Antibody Fv designs against a molybdopterin synthase sulfur carrier subunit

The starting design was an antibody Fv modelled against the molybdopterin synthase sulfur carrier subunit from Chloroflexota. All structures and binding effects here come from computation, not experiment.

Target: MKVTVKTFAALRDIIGSANVEIDVSSDATVREVLIAVNEIYPKMDKIASQIMIAVNMEYVDLDHAVHQNDEVALIPPVSGGSK

Starting design: VH: QVQLVQSGAEVKKPGSSVKVSCKASGGSISNYDIGWVRQAPGQGLEWVGSVNTDIGLANYARKFQGRVTITADKSSNIAYMELTSLRFEDTAVYYCARYDYYEDEDDPLLPYYFMGVWGQGTTVTVSS VL: QSALTQPPSASGSPGQSVTISCTGTYNDVRNFDSVSWYQQHAGKVPKLMIFEVSKRASGVPDRFSGSKSGNTASLTVSGLQAEDEADYYCSSYGSGPEPEVFGGGTKLTVL

Folding the sequences together gives this model.
Amino acid sequence: MKVTVKTFAALRDIIGSANVEIDVSSDATVREVLIAVNEIYPKMDKIASQIMIAVNMEYVDLDHAVHQNDEVALIPPVSGGSK
Amino acid sequence: QVQLVQSGAEVKKPGSSVKVSCKASGGSISNYDIGWVRQAPGQGLEWVGSVNTDIGLANYARKFQGRVTITADKSSNIAYMELTSLRFEDTAVYYCARYDYYEDEDDPLLPYYFMGVWGQGTTVTVSS
Amino acid sequence: QSALTQPPSASGSPGQSVTISCTGTYNDVRNFDSVSWYQQHAGKVPKLMIFEVSKRASGVPDRFSGSKSGNTASLTVSGLQAEDEADYYCSSYGSGPEPEVFGGGTKLTVL
Repeated sequence: MKVTVKTFAALRDIIGSANVEIDVSSDATVREVLIAVNEIYPKMDKIASQIMIAVNMEYVDLDHAVHQNDEVALIPPVSGGSK
Repeated sequence: QVQLVQSGAEVKKPGSSVKVSCKASGGSISNYDIGWVRQAPGQGLEWVGSVNTDIGLANYARKFQGRVTITADKSSNIAYMELTSLRFEDTAVYYCARYDYYEDEDDPLLPYYFMGVWGQGTTVTVSS
Repeated sequence: QSALTQPPSASGSPGQSVTISCTGTYNDVRNFDSVSWYQQHAGKVPKLMIFEVSKRASGVPDRFSGSKSGNTASLTVSGLQAEDEADYYCSSYGSGPEPEVFGGGTKLTVL
């Protein structure tokens, strides 16, 4: 299935896009989404521990189940720092 | 330099609510998360939650989920923490803090985040 | 698991070095890489000393240093001075099932 990963601030610069689609298994959790993102964008490894995760604009933990067309937002604690 | 000034001490009864304010001066809360940390008498620091001031999205420690609401008003430069259904164990000093970042000049894509500026604390006493 | 374990106390004589440990048990893709250290003197607000494991906050003397090995972060205070007597807290942001967590704190006594 496909989920959209939304990026902000420095994460947008690392990924090179405000949004990226990620393919994961139909039983995936946020944990598997992050693993898939890190495999595609290795620079994410350096800051992955410093972000919070929202699914459809609600903060979740890593065990949260994801569904087709969910928006997974990667939110750093400073959102205006990339200018 | 930015400063965070909190509202005054509160004495509350069990089952009531408290709302603590945190006003920034000399700098803005826009683009920064505002976090809340408490410290019970003789105890350590405990994270309560935070709010992303631009998106308005708040995150809470599981222990407080359902009893706490953290908000920010960018136009007044004030963040708020409201704790409901107060218990005796909620007696603590409540701190607000603004998250900040450091960008290495050699790697501006790798910012580092921390709670850099702290308010003076607000004592909340829950007593019958 | 996102609990951070610190020794409840540490001590040293003036001029010596003391190391305070902070051990996490979180084991997933968001490894224990974002550790901060806060100093709190009695009756005062916490002050950031170290962020991102080893970076000193502005105005913090270089006798304060941080490091990490596996799931254990360490704060080392060399050349101990009387003013270093305080409580020290580690914290981790964004790791584990809790968004941010503090260690239980270490009371540093300068003998």

Numbering is sequential along each chain. Antibody residues carry a VH or VL prefix, and all others belong to the target.

CDR-H1 and CDR-H3 flanked the target's C-terminal tail, with backbone hydrogen bonds from VH D33 to P77 and from VH N31 to S79. CDR-H2 covered F8, M57, Y59 and I75. VH Y113 and VL Y93 both reached from helical Q50 to P77, while VL D28 formed a salt bridge with R31. Each design was compared with the baseline, meaning the best design up to that point.

Design 1. Introducing VH P111Y + VL Y93E sharply lowered predicted affinity. VH P111 had rested against A10 and bonded to Q50 through its backbone, and VL Y93 had covered Q50, I51, M52 and P77. The variant could not be placed reliably. A charge on that largely nonpolar patch may have been costly, but the mutations were not tested separately.

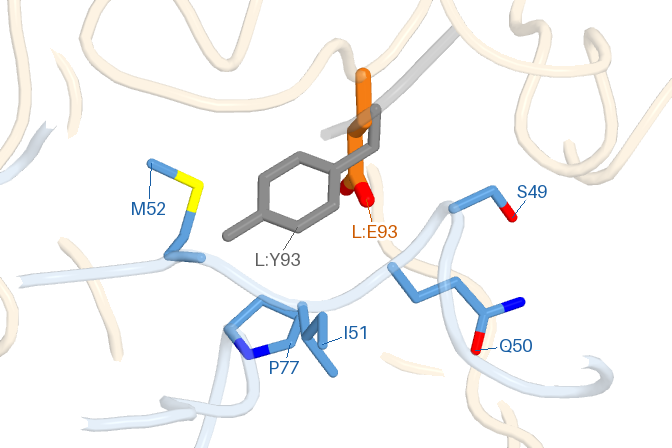
VL Y93E near Q50, I51, M52 and P77, with the old side chain gray, the new one orange and the target blue. The close-ups each come from a single predicted structure, whose polar contacts are dashed; only those that persist from model to model count as bonds in the text.

Design 2. The Fv carrying VL P99Y outperformed the baseline in predicted binding and replaced it. In CDR-L3, proline had touched only M52. Tyrosine spread across Q50, I51 and M52 and hydrogen-bonded to the Q50 backbone. Its reach and hydroxyl probably outweighed the contacts that VL Y93 gave up with M52 and P77.

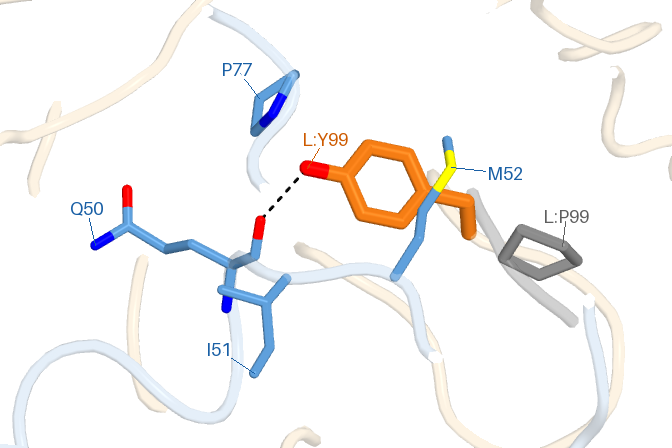
VL P99Y with Q50, I51, M52 and P77.

Design 3. With VH D100E + VH Y113V in place, predicted binding fell steeply. VH D100 had only grazed V78, and glutamate made no lasting contact. VH Y113 had spanned Q50, P76, P77 and V78, whereas valine kept just P77. CDR-H1 also lost its backbone bonds to the tail. Removing the ring is the likelier cause, though it was not isolated.

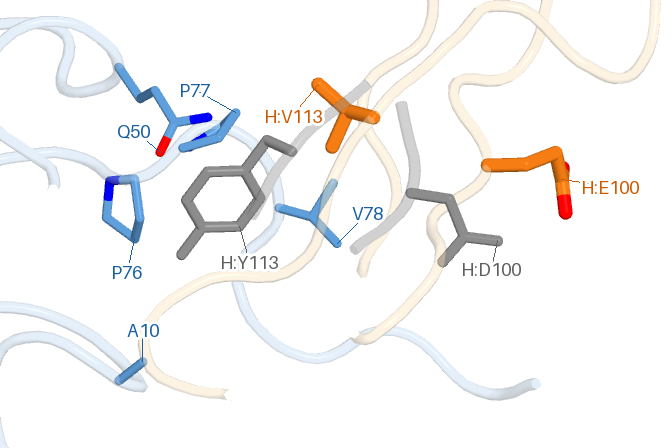
VH Y113V + VH D100E with A10, Q50, P76, P77 and V78.

Design 4. Introducing VL G94S left predicted affinity about the same, and it was not kept. Neither residue held a steady contact with the target. New bonds from VL R30 and VL S95 to the A48 and L62 backbones, respectively, brought no clear benefit.

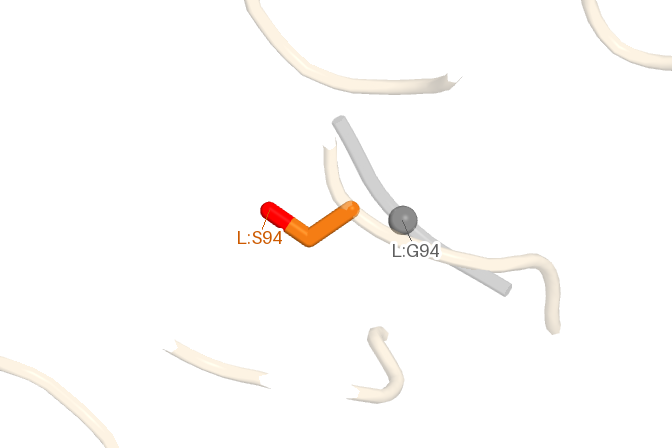
VL G94S, with no target residue close enough to draw.

Design 5. The Fv with VH N31G + VH P111K was predicted to bind better and became the baseline. Glycine kept the backbone bond to S79 and added another to G80, perhaps helped by its flexibility. Lysine only brushed A10, I47 and Q50, where proline had sat closely, but nearby VH D107 reached K43 and VH L109 reached D13 and K43. Either mutation could have supplied the gain.

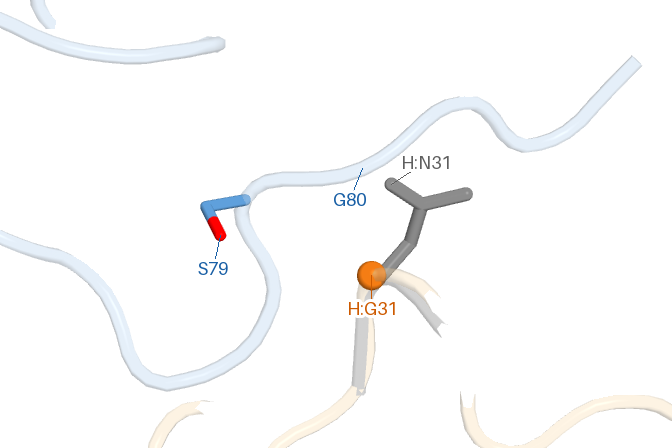
VH N31G beside S79 and G80.

Design 6. With VL S95N in place, predicted binding fell. Serine had lain at the edge of D61 and L62. Asparagine instead bonded to the A48 and S49 backbones and met I53, but the pose shifted and VL Y99 lost its bond to Q50. The new contacts apparently cost more than they returned.

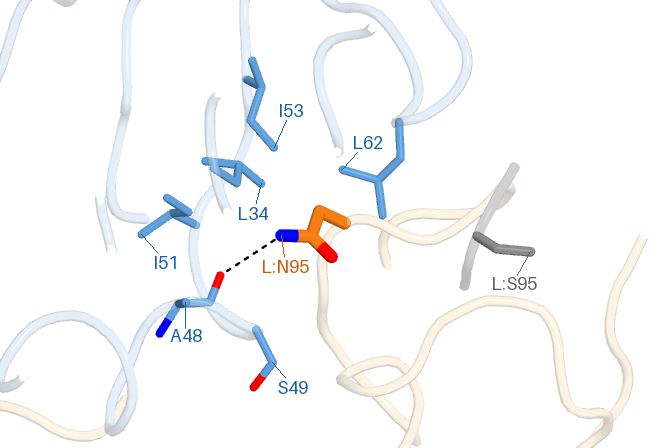
VL S95N near A48, S49, I53 and L62, with the old binder laid onto the new pose.

Design 7. Introducing VH L57D greatly reduced predicted affinity. This CDR-H2 leucine had lain against M57 and Y59, and no dependable pose emerged without it. Aspartate probably failed because it put a charge against a hydrophobic surface and near acidic E58.

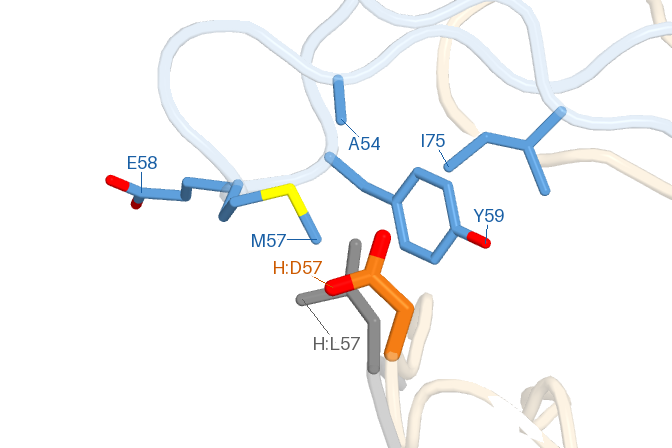
VH L57D near M57, E58 and Y59, with the variant laid onto the earlier pose.

Design 8. The Fv carrying VH Y32N + VH D107F fell far short of the baseline in predicted binding. VH Y32 had covered V78, and VH D107 had formed a salt bridge with K43. The pair removed both an aromatic surface and a complementary charge. With the resulting pose uncertain, their shares of the loss are unknown.

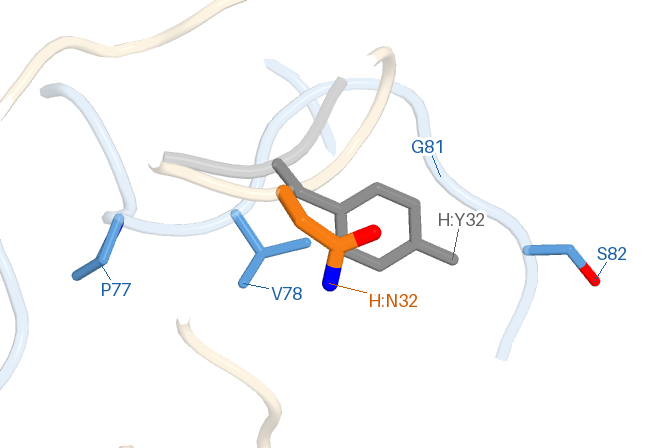
VH Y32N beside P77, V78, G81 and S82.

Design 9. With VH A58E + VH Y113K in place, predicted binding dropped heavily. VH A58 had made only glancing contact with Y59, while VH Y113 had bridged Q50 and the tail. No trustworthy complex was obtained. As in design 3, the result suggests that the tail's prolines and valine favor a ring here, although a second mutation again clouds the inference.

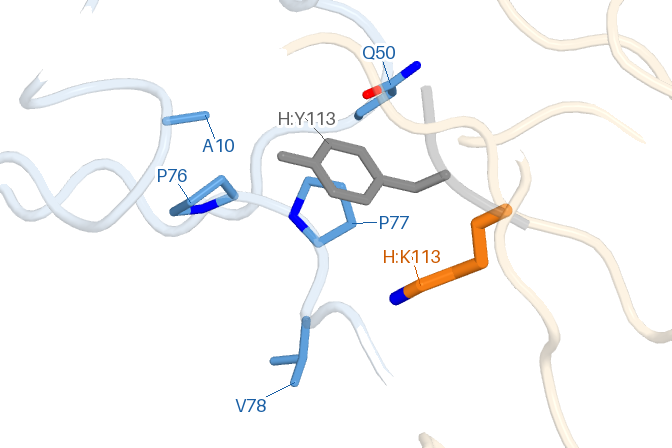
VH Y113K with A10, Q50, P76, P77 and V78.

Design 10. Introducing VL Y93L raised predicted affinity and set a new baseline. Tyrosine had contacted S49 and Q50, and leucine retained only Q50. However, VL G94 gained a backbone bond to S49, VL S95 bonded to the A48 backbone, and the VH K111 backbone bonded to Q50. The smaller side chain probably let the loops settle closer to this helix.

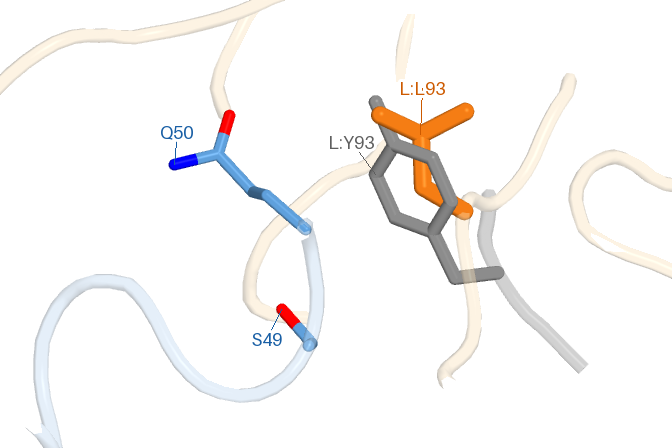
VL Y93L beside S49 and Q50.

Design 11. The Fv carrying VL G94S, now alongside VL L93, roughly matched the baseline in predicted binding and was set aside. Serine preserved glycine's backbone bond to S49, and VL S95 added its own. Because this position bonded through its main chain, a small side chain may have mattered little.

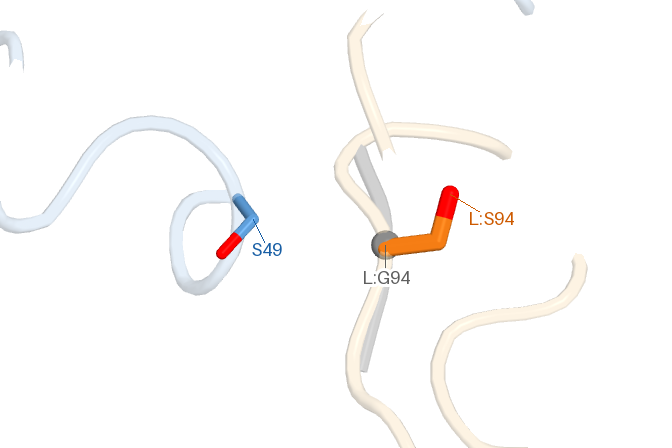
VL G94S beside S49.

Design 12. With VH L109N in place, predicted binding stayed about level, so leucine remained. It had touched D13 and K43, and asparagine kept only D13. VL S95 also lost its bond to A48. This charged edge of the site seemed not to require a hydrophobic partner.

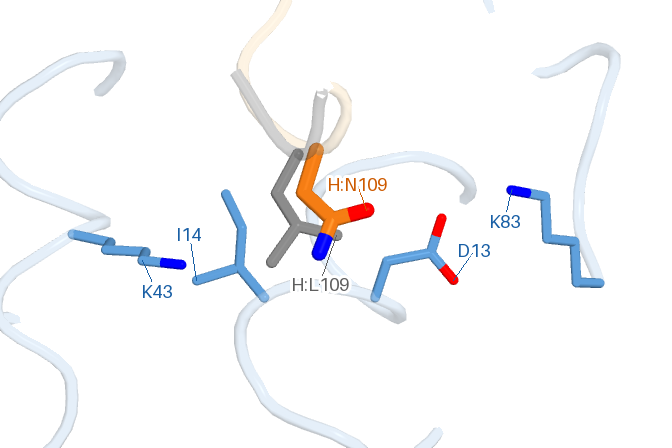
VH L109N with D13, I14, K43 and K83.

Design 13. Introducing VH D54T + VL D28E improved predicted affinity, and both were carried forward. Threonine kept aspartate's hydrogen bond to S79, and VH N52 gained one there. VL D28 had by now drifted out of steady contact, while the longer glutamate restored the R31 salt bridge and reached L62. The added length plausibly helped, but the credit cannot be divided.

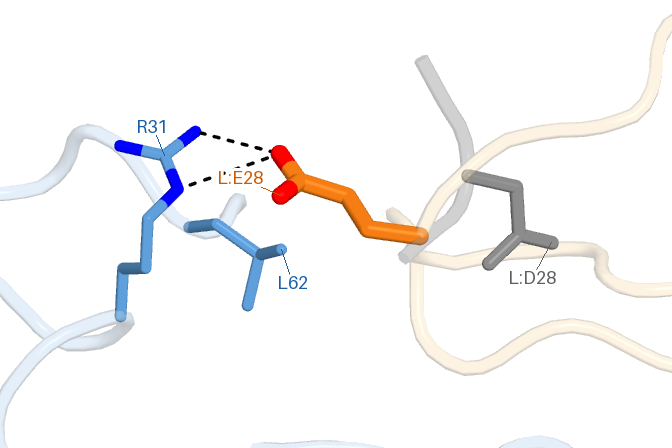
VL D28E with R31 and L62.

Design 14. The Fv with VH K111Q + VL E52W underperformed the baseline in predicted binding. Glutamine reproduced lysine's contacts with A10 and Q50. In CDR-L2, tryptophan pressed against Q50, where glutamate had only skimmed K46 and Q50. VL E28 lost both R31 and L62, so the bulky ring may have displaced the light chain, though an effect of glutamine cannot be excluded.

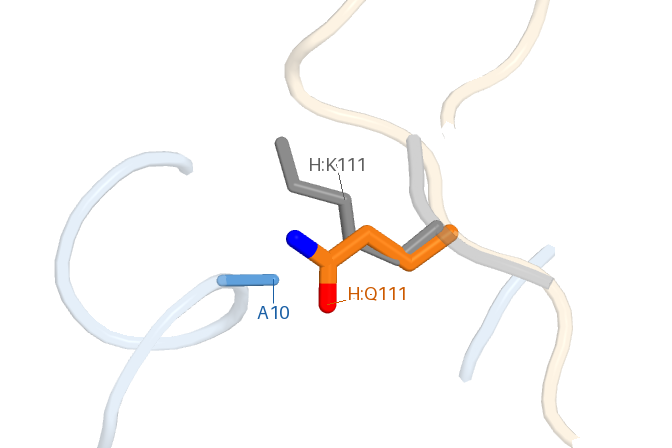
VH K111Q beside A10.

Design 15. With VH D33Y in place, predicted binding fell sharply. Aspartate had sat against P77 and bonded to it backbone to backbone. The variant had no convincing pose, probably because tyrosine was too large to let CDR-H1 approach the tail so closely.

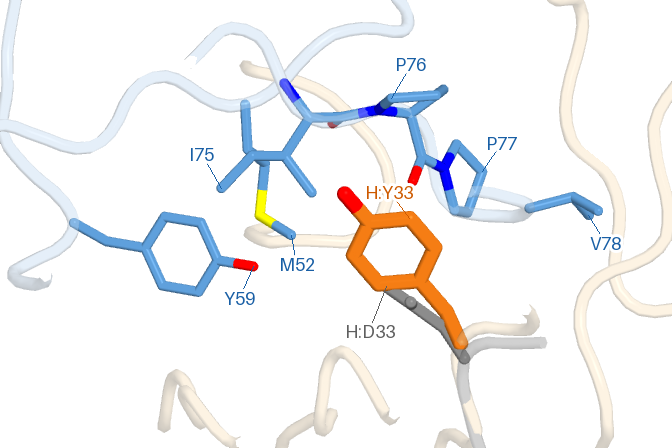
VH D33Y near M52, Y59, I75 and P77, with the variant laid onto the earlier pose.

Design 16. Introducing VH Y101E + VL S34Y greatly weakened predicted affinity. VH Y101 had lain along V78 and K83, and VL S34 had bonded to S49 and touched Q50. The new complex was too uncertain to interpret. Uncovering V78 or crowding the helix could each explain the loss.

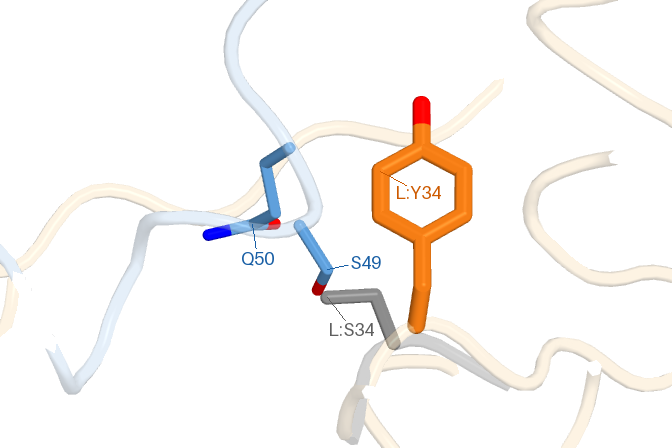
VL S34Y beside S49 and Q50, with the variant laid onto the earlier pose.

Design 17. The Fv carrying VL P97N + VL Y99T trailed the baseline in predicted binding. Asparagine traded proline's D61 contact for M52 and V60, bonding to the V60 backbone. Threonine scarcely reached M52, whereas tyrosine had covered Q50, M52 and P77 and bonded to the Q50 backbone. VL S34 and VL G94 also lost their bonds to S49. Together with design 2, this points toward the missing tyrosine.

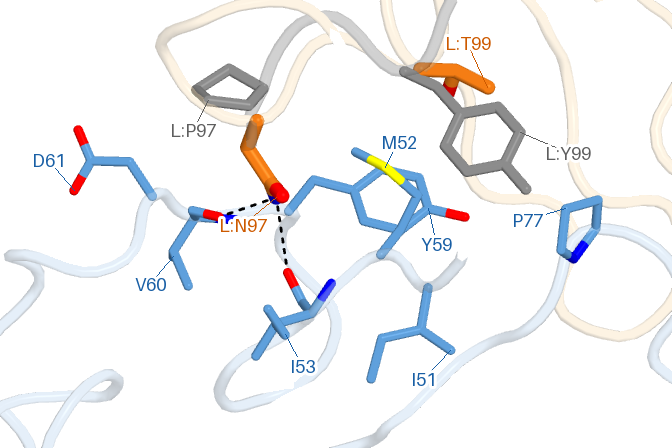
VL P97N + VL Y99T with M52, V60, D61 and P77.

Design 13 was the best overall, with a confidently modelled interface and far better predicted binding than the start. It carried VH N31G + VH D54T + VH P111K + VL D28E + VL Y93L + VL P99Y.

Final design: VH: QVQLVQSGAEVKKPGSSVKVSCKASGGSISGYDIGWVRQAPGQGLEWVGSVNTTIGLANYARKFQGRVTITADKSSNIAYMELTSLRFEDTAVYYCARYDYYEDEDDPLLKYYFMGVWGQGTTVTVSS VL: QSALTQPPSASGSPGQSVTISCTGTYNEVRNFDSVSWYQQHAGKVPKLMIFEVSKRASGVPDRFSGSKSGNTASLTVSGLQAEDEADYYCSSLGSGPEYEVFGGGTKLTVL

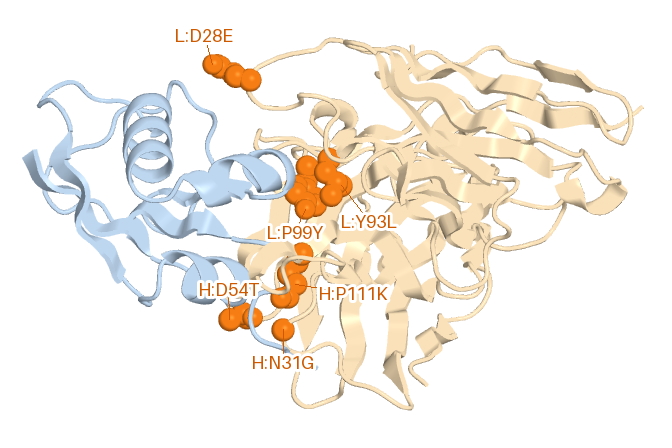
The final complex, with the target pale blue, the Fv pale orange and the side chains changed from the start as orange spheres.

The predictions favor a binder that holds the P76–G80 tail and the S49–Q50 helix together. Along the tail, they favor backbone bonds from VH G31 and VH D33, a small polar residue at VH 54, and aromatic cover from VH Y32, VH Y101 and VH Y113, although those rings were only replaced alongside other mutations. At the helix, they favor tyrosine at VL 99 for reach and leucine at VL 93, which appears to leave room for backbone bonding. The M57/Y59 patch suits a hydrophobic residue at VH 57, and acidic VL E28 and VH D107 complement R31 and K43.

The predictions argue against charge at VH 57, bulk at VH 33 and asparagine at VL 95, and less directly against large rings at VL 34 or VL 52. Serine at VL 94 and asparagine at VH 109 were tolerated without gain. New hydrogen bonds were no guarantee of better predicted binding, particularly when they displaced the existing hold on S49 and Q50.